# Designing a nanobody against YdgT

An aspartate flanked by arginines on neighbouring helical turns marked this site on YdgT, a transcription modulator from Klebsiella pneumoniae. The surrounding surface was mostly helical and mixed charged side chains with aromatic ones. The binder was a 124-residue nanobody.

Target sequence: MTVLDYLLKFRKISSLESLEKLFDHLNYSLTDTQELVNMYRAADHRRAELVSGGKLFDVGQVPKSVWRFVQ

Starting nanobody: QVQLQESGGGLEQAGDSLRLSCAASGLTSRIYGMGWFRQAPGKEREFVAYINLKNGLTYYTNSVKGRFTISRDNAKNTVYLQMNSLKPEDTAVYYCARILLASYSEDPDDYDYWGQGTQVTVSS

Structure prediction before any mutation:
């Protein structure tokens, strides 16, 4: 799955708590390195969206200033 | 909350080896990865190595590939940098840092907790 494919899965989630549960599940169940890399990028992207009041960003378009508010 | 403590620095001769340690202590938040950076006098802090604490993936700057190895001890929240075949150009203060995001980054601005640094000096 691509970064975008994982992001679309994470966009069904509206809270950081639920996102972290799905992230932890995928981190346990995925074994392929490229899948983990893609999933991690999408999770970081969705974390940025959720801390920005749910604002949606295109892949690669999260402002750098937003990343400092991700926890 | 998170405190990082580097150790193992010192004076070495070219061709020698040295192992640095970075112990994380204090209250833990979610930690995805750790990096090593170094800063030589008059230069900016540069990326050396990264390890993902969940999946074990590693990345290295080109000048240290094949000579340095980053590793982890999951039980101790400790990361190591094994530095083999040391060169005078490896002389720097070495810092460990905790990455803010889950994804790999070489940008020091993506790291939110830093150790105080440990000096490594390599004489020719």
């Amino acid at each position: 799955m691509t970064v975008l494919d994982y992001l679309l899965k994470f966009r069904k989630i509206s809270s950081l708590e639920s996102l972290e549960k799905l992230f932890d599940h995928l981190n346990y169940s995925l074994t392929d390195t490229q899948e983990l890399v893609n999933m991690y990028r999408a999770a970081d992207h969705r974390r940025a969206e959720l801390v920005s009041g749910g604002k949606l960003f295109d892949v690669g378009q999260v402002p750098k200033s937003v990343w400092r508010f991700v926890q | 909350q998170v405190q990082l403590q580097e150790s193992g620095g010192g004076l070495e001769q070219a061709g020698d080896s040295l192992r640095l340690s970075c112990a994380a202590s204090g209250l833990t938040s979610r930690i995805y990865g750790m990096g090593w950076f170094r800063q030589a006098p008059g230069k900016e802090r540069e990326f050396v190595a990264y390890i993902n604490l969940k999946n074990g993936l590693t990345y290295y700057t080109n000048s240290v590939k094949g000579r340095f190895t980053i590793s982890r001890d999951n039980a101790k929240n400790t990361v190591y940098l094994q530095m083999n075949s040391l060169k005078p150009e490896d002389t720097a203060v070495y810092y460990c840092a905790r990455i803010l995001l889950a994804s790999y980054s070489e940008d020091p601005d993506d790291y939110d907790y830093w150790g105080q640094g440990t000096q490594v000096t390599v004489s020719s």

Nothing was measured: the structures were computed, and every statement about binding is a prediction drawn from a modelled interface. Residues are numbered sequentially along each chain, without an antibody numbering scheme. All mutations were in the nanobody, and each mutant was built from and compared with the best design so far, called the incumbent.

## 1. L101→H

Predicted affinity decreased with L101→H. This CDR3 leucine had rested against the target's D44, W67 and V70, and the mutant could not be placed on the target with confidence. Histidine is more polar and less pliable, so it was probably a poor partner for the hydrophobic tryptophan and valine.

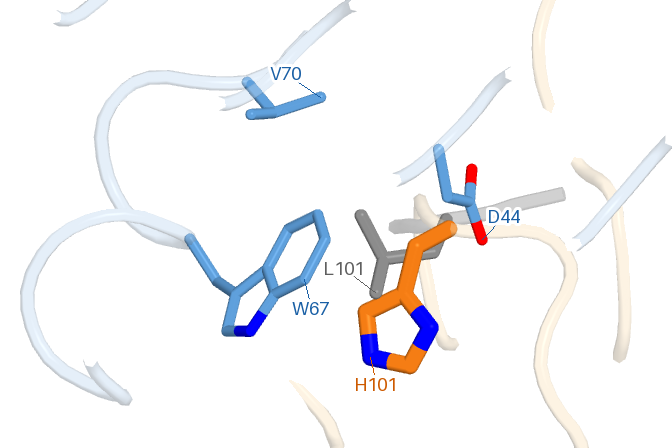
L101→H beside target D44, W67 and V70, with the old side chain in gray, the new one in orange and target residues in blue. The close-ups each come from a single predicted structure, whose polar contacts are dashed; some don't hold up in repeat predictions, and the text doesn't count them.

## 2. R30→Y/Y59→R/L100→M

R30→Y/Y59→R/L100→M was expected to reduce affinity. In CDR1, R30 had formed salt bridges with target E20 and D24, which a neutral tyrosine cannot replace. Y59 in CDR2 had only grazed target V37, while L100 in CDR3 had leaned on target R68. Losing the charge pairing was a plausible cause, but no reliable pose emerged and the mutations could not be judged separately.

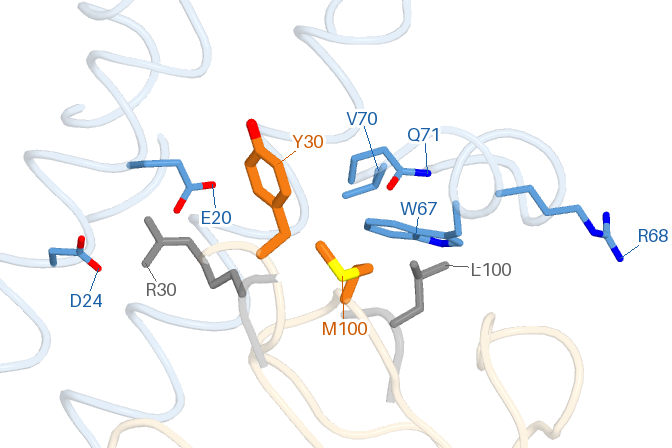
R30→Y and L100→M with target E20, D24, W67, R68, V70 and Q71.

## 3. D109→A

D109→A left predicted affinity about the same. Neither side chain at this CDR3 position made steady contact with the target. Elsewhere, the salt bridges from binder R30 to target D24 and from binder D107 to target K64 disappeared, suggesting that neither was essential. The starting design remained the incumbent.

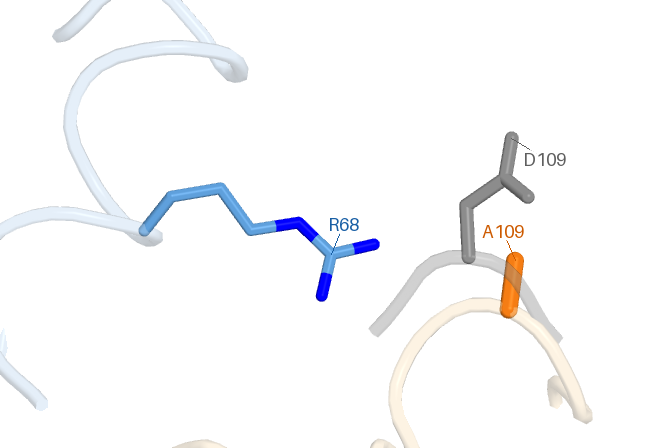
D109→A with target R68.

## 4. Y32→M/L57→F/D109→P

With Y32→M/L57→F/D109→P, predicted affinity fell, and the modelled pose became uncertain. Y32 in CDR1 had packed against target F23 and R47 and hydrogen-bonded to the arginine; methionine offers neither its ring nor its hydroxyl. Phenylalanine added bulk where L57 of CDR2 met target T33, and proline could have constrained the CDR3 backbone at 109. Any of these might have contributed.

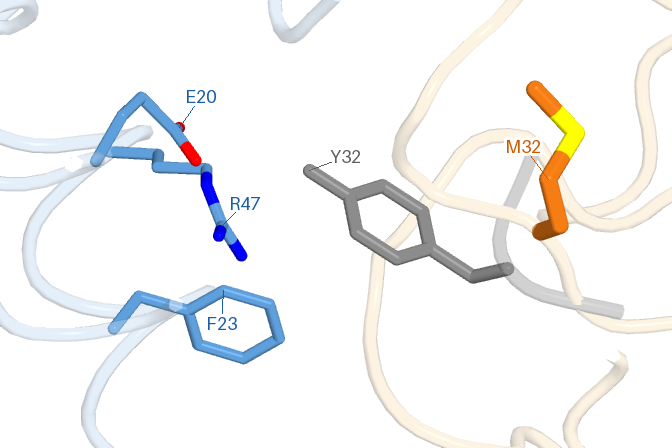
Y32→M with target E20, F23 and R47.

## 5. K54→Y/S103→E

The pair K54→Y/S103→E was expected to hurt binding. K54 in CDR2 had merely brushed target N27 and Y40, whereas S103 in CDR3 had hydrogen-bonded to target D44 and to the backbone of target R41. Glutamate would bring a negative charge up to D44, so repulsion was a reasonable suspicion. There was no dependable pose to confirm it or to clear the new tyrosine.

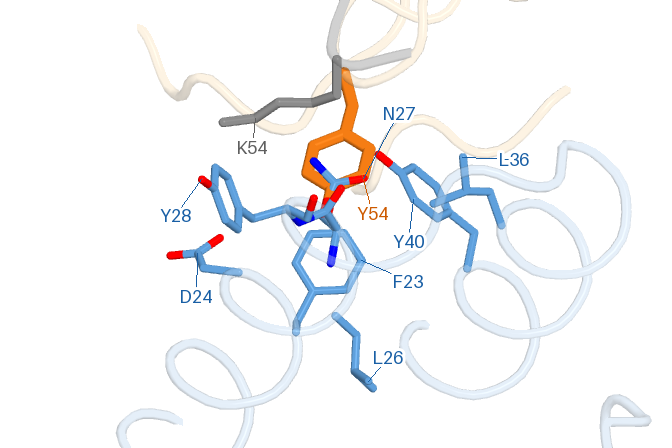
K54→Y, laid onto the earlier design's pose, with target F23, D24, L26, N27, Y28, L36 and Y40.

## 6. L101→S/A102→D

L101→S/A102→D lowered predicted affinity and left the binding mode unresolved. Serine removed most of the hydrophobic surface that L101 had presented to target W67 and V70. Next to it in CDR3, A102 had sat against target Y40 while its backbone hydrogen-bonded to target D44. An aspartate there would put like charges close together, so both mutations carried plausible costs.

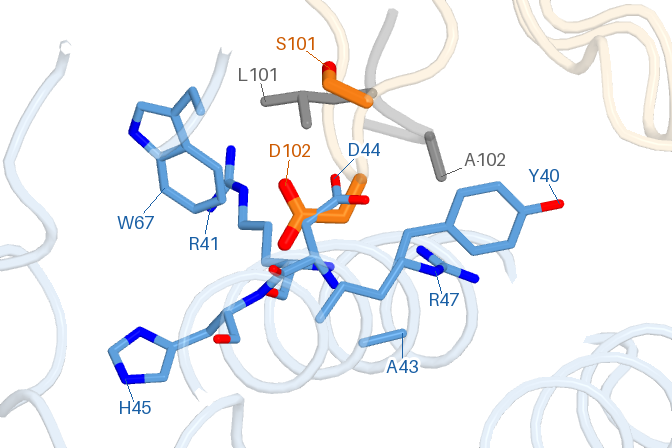
A102→D and L101→S, laid onto the earlier design's pose, with target Y40, R41, A43, D44, H45, R47 and W67.

## 7. L100→D/A102→R

Predicted affinity also decreased for L100→D/A102→R. On paper the charges looked complementary, since L100 had touched target R68 and A102 lay by target D44. Yet the model found no convincing arrangement. An opposite charge helps only if the side chain fits, and arginine may have been too large for the space alanine occupied against target Y40. The aspartate's share was unknown.

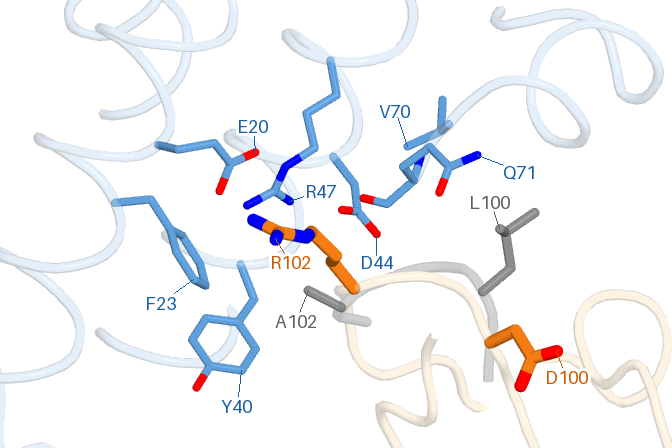
A102→R and L100→D with target E20, F23, Y40, D44, R47, V70 and Q71.

## 8. Y104→F

Predicted affinity increased with Y104→F, which became the incumbent. The mutation removed a hydroxyl from a CDR3 ring that made no steady target contact before or after. The contacts therefore did not explain the gain, though an effect on the loop's conformation was possible.

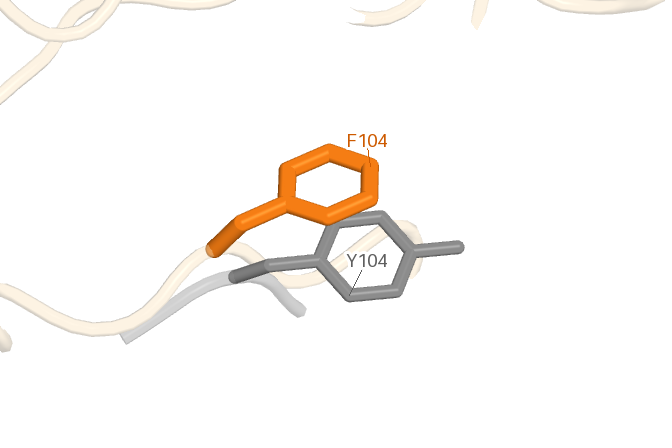
Y104→F, with no target residue close enough to be drawn.

## 9. Y32→L/N55→V/A102→E

Y32→L/N55→V/A102→E was expected to reduce affinity sharply. In the incumbent, Y32 hydrogen-bonded to target E20 and R47, N55 of CDR2 hydrogen-bonded to target Y40, and A102 nestled against target F23 and Y40. Leucine and valine side chains cannot make such bonds, and glutamate added bulk and negative charge near target D44. The mutant had no trustworthy pose, and the loss could not be assigned to one position.

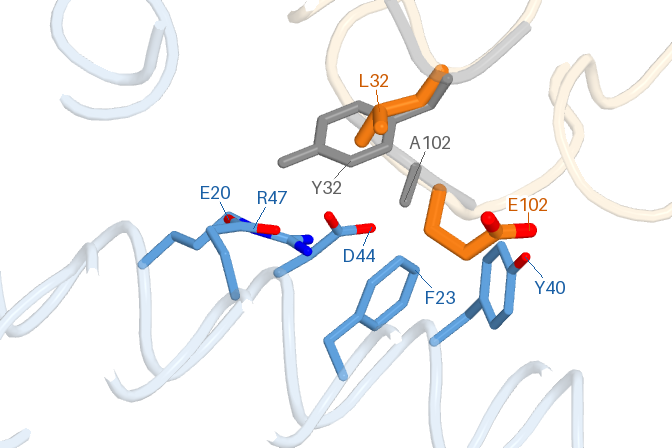
A102→E and Y32→L, laid onto the earlier design's pose, with target E20, F23, Y40, D44 and R47.

## 10. N55→L/A102→K

Predicted affinity fell steeply with N55→L/A102→K, and the model could not settle on a complex. Leucine gave up the polar group through which N55 had bonded to target Y40. Lysine, like arginine and glutamate before it, was far longer than A102. With both charges faring poorly, crowding against target F23 and Y40 seemed the simpler reading, though position 102 had not been changed alone.

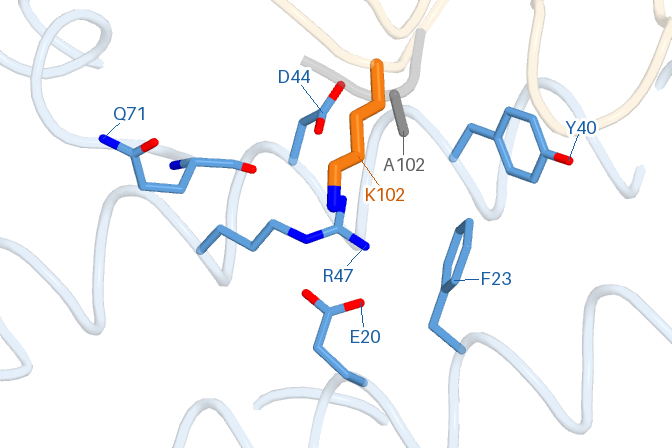
A102→K with target E20, F23, Y40, D44, R47 and Q71.

## 11. M34→L/D109→E

M34→L/D109→E was expected to enhance affinity, and both mutations were carried forward. Position 34 in CDR1 stayed out of steady contact, while the longer glutamate at 109 just reached target K64, a residue of opposite charge. The backbone of binder L100 gained a hydrogen bond to target Q71, and binder N52 lost one to target Y40. These shifts suggested a subtle resettling of the loops without showing which mutation mattered.

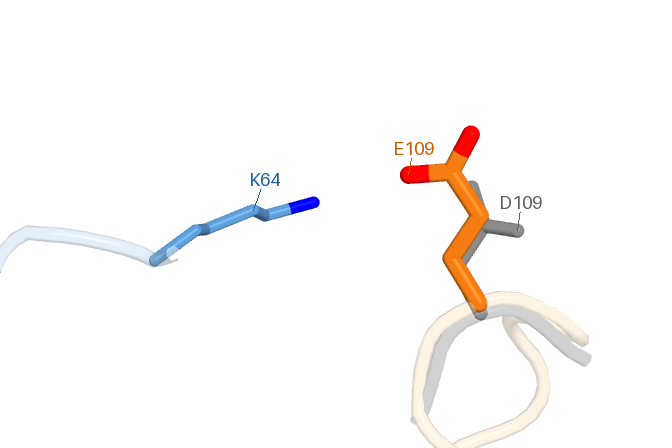
D109→E with target K64.

## 12. Y32→R/Y59→V

A large drop in predicted affinity followed Y32→R/Y59→V. Y59 had only skimmed target V37, but Y32 had both packed against target F23 and R47 and hydrogen-bonded to the latter. Arginine removed the aromatic ring and would set a positive charge beside R47. That made position 32 the likelier culprit, although the pose was too uncertain to check.

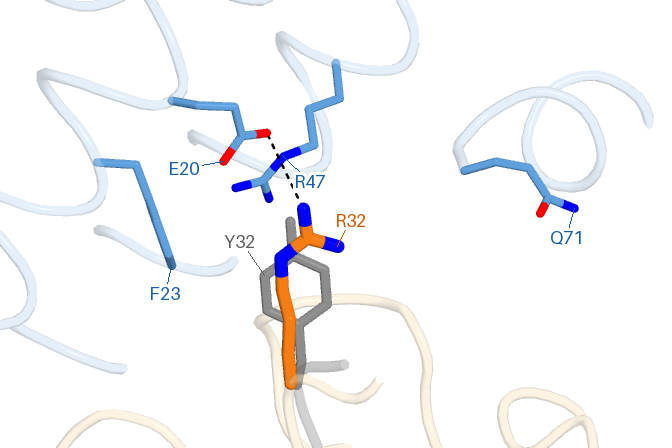
Y32→R with target E20, F23, R47 and Q71.

## 13. N55→S/I99→S/S103→Q

Predicted affinity rose with N55→S/I99→S/S103→Q, making this mutant the incumbent. S55 kept the hydrogen bond to target Y40 and also packed against that residue. Q103 preserved hydrogen bonding to target D44 and, although the bond to the R41 backbone was gone, now lay along target Y40, R41 and D44. Its neutral amide can donate to an aspartate without the repulsion a glutamate would face. Position 99 in CDR3 had no steady contact in either form.

Elsewhere, binder K54 traded a backbone hydrogen bond to target N27 for packing, and binder A102 picked up contact with target F23. Binder L100 and L101 drew away from target W67 and V70, respectively. Better packing around Y40 may have outweighed those losses, but the gain belonged to the set as a whole.

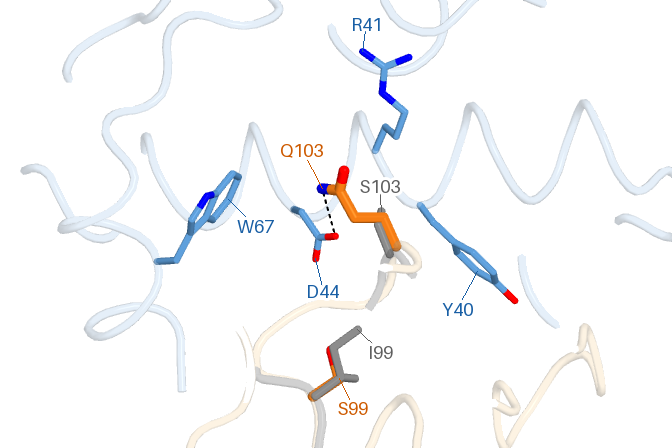
S103→Q and I99→S with target Y40, R41, D44 and W67.

## 14. S55→D

On its own, S55→D caused a large decrease in predicted affinity. Serine had packed and hydrogen-bonded against target Y40, and its replacement gave no credible pose. Because the similarly sized asparagine had been accommodated here, charge was a better explanation than bulk. Partly burying a carboxylate probably cost more than any bond to the tyrosine could repay.

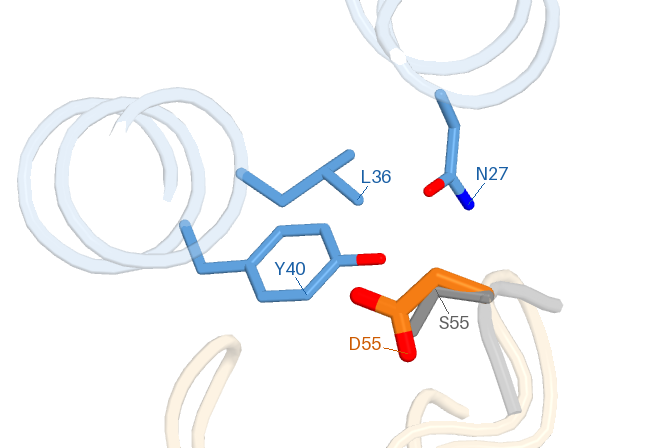
S55→D, laid onto the earlier design's pose, with target N27, L36 and Y40.

## 15. N52→V/A102→H/Q103→K

N52→V/A102→H/Q103→K was expected to hurt binding badly. All three positions had touched target Y40. Valine could not reproduce the hydrogen bond from N52 in CDR2, histidine put a ring where alanine had fitted, and lysine replaced the amide that had bonded to target D44. Lysine might have paired with that aspartate but would also approach target R41. Without a secure pose, these remained competing explanations.

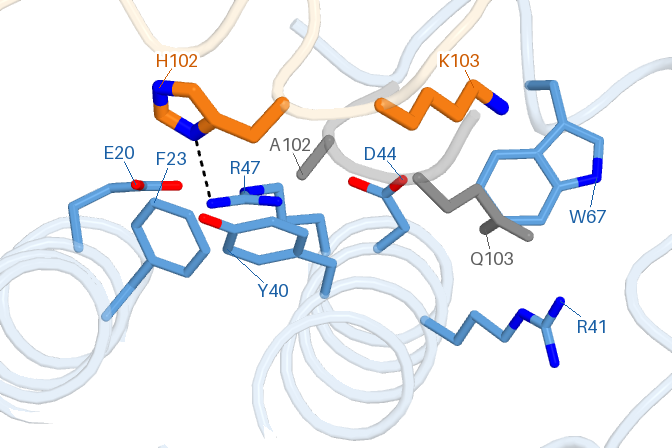
A102→H and Q103→K with target E20, F23, Y40, R41, D44, R47 and W67.

## 16. A102→N/Y111→H

Predicted affinity decreased markedly with A102→N/Y111→H. N102 retained the contact with target Y40 and the backbone bond to target D44 but no longer touched target F23. Binder Y32 also lost its hydrogen bonds to target E20 and R47, along with its packing on R47. Since position 111 in CDR3 had no steady target contact either way, the larger residue at 102 may have displaced Y32, though an indirect effect of H111 could not be excluded.

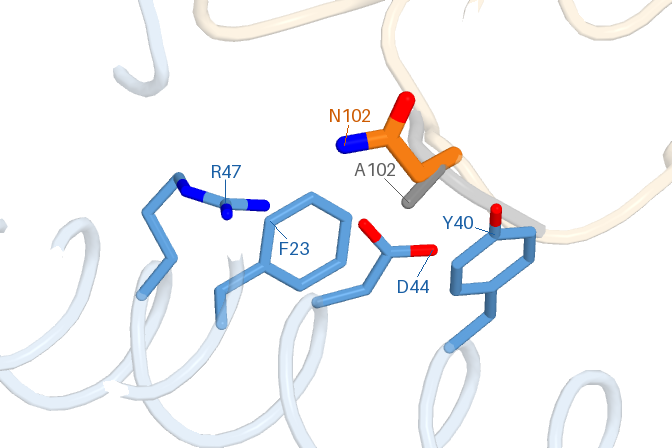
A102→N with target F23, Y40, D44 and R47.

## 17. L57→I/D110→T

L57→I/D110→T was expected to help binding, and it replaced the incumbent. Isoleucine kept leucine's contact with target T33 and added target L36, suggesting that its branching suited this patch. In CDR3, T110 gave up the salt bridge that D110 had made with target K64, although binder D107 paired with that lysine in the resulting complex. The added packing was a plausible source of the gain, but neither mutation was tested alone.

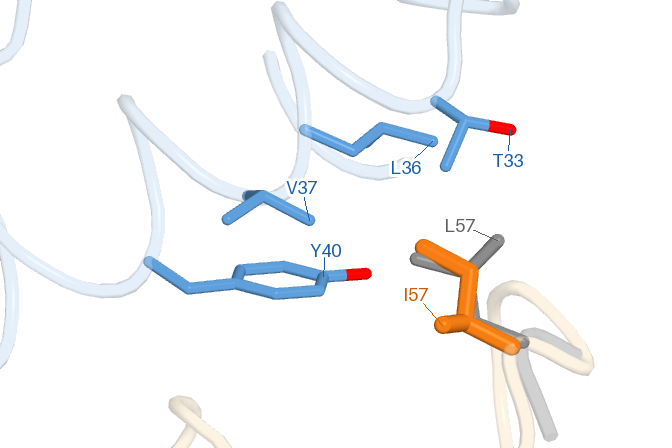
L57→I with target T33, L36, V37 and Y40.

## The final design

The best design overall carried M34→L/N55→S/L57→I/I99→S/S103→Q/Y104→F/D109→E/D110→T. Its predicted affinity was far higher than that of the starting nanobody, and its interface was modelled with confidence.

Final nanobody: QVQLQESGGGLEQAGDSLRLSCAASGLTSRIYGLGWFRQAPGKEREFVAYINLKSGITYYTNSVKGRFTISRDNAKNTVYLQMNSLKPEDTAVYYCARSLLAQFSEDPETYDYWGQGTQVTVSS

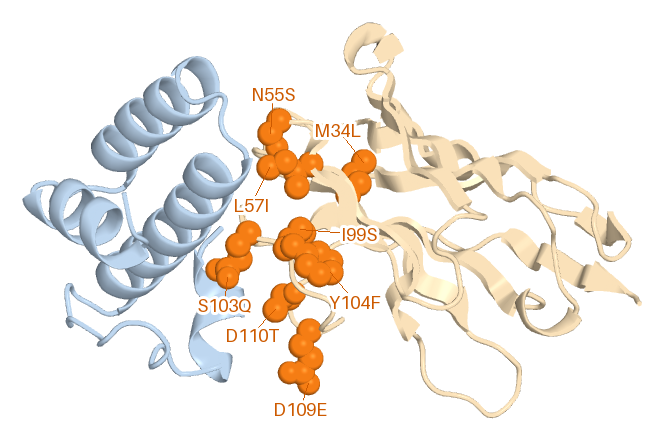
The whole final complex, with the target in pale blue, the binder in pale orange and the side chains that differ from the start as orange spheres.

## What YdgT wanted from a binder

The predictions favored a close fit around target Y40 and D44, supplied mainly by binder positions 101 to 103. That meant a hydrophobic leucine at 101 against W67, a small alanine at 102 against F23 and Y40, and a neutral hydrogen-bond donor at 103, with glutamine in the best design. The backbone at 102 and 103 also bonded to D44.

Around this core, the models favored binder Y32, whose ring and hydroxyl engaged target F23, R47 and E20. Target Y40 was suited by small, neutral polar residues at binder 52 and 55, and target T33 and L36 by an aliphatic residue at 57. At the edges, binder R30 and D107 paired with target E20 and K64, while binder R98 and L100 met target Q71.

The clearest things to avoid were histidine at 101 and aspartate at 55, each of which lowered predicted affinity alone. Larger residues at 102, charges at 103 and replacements for Y32 also consistently accompanied predicted losses, though always alongside other mutations.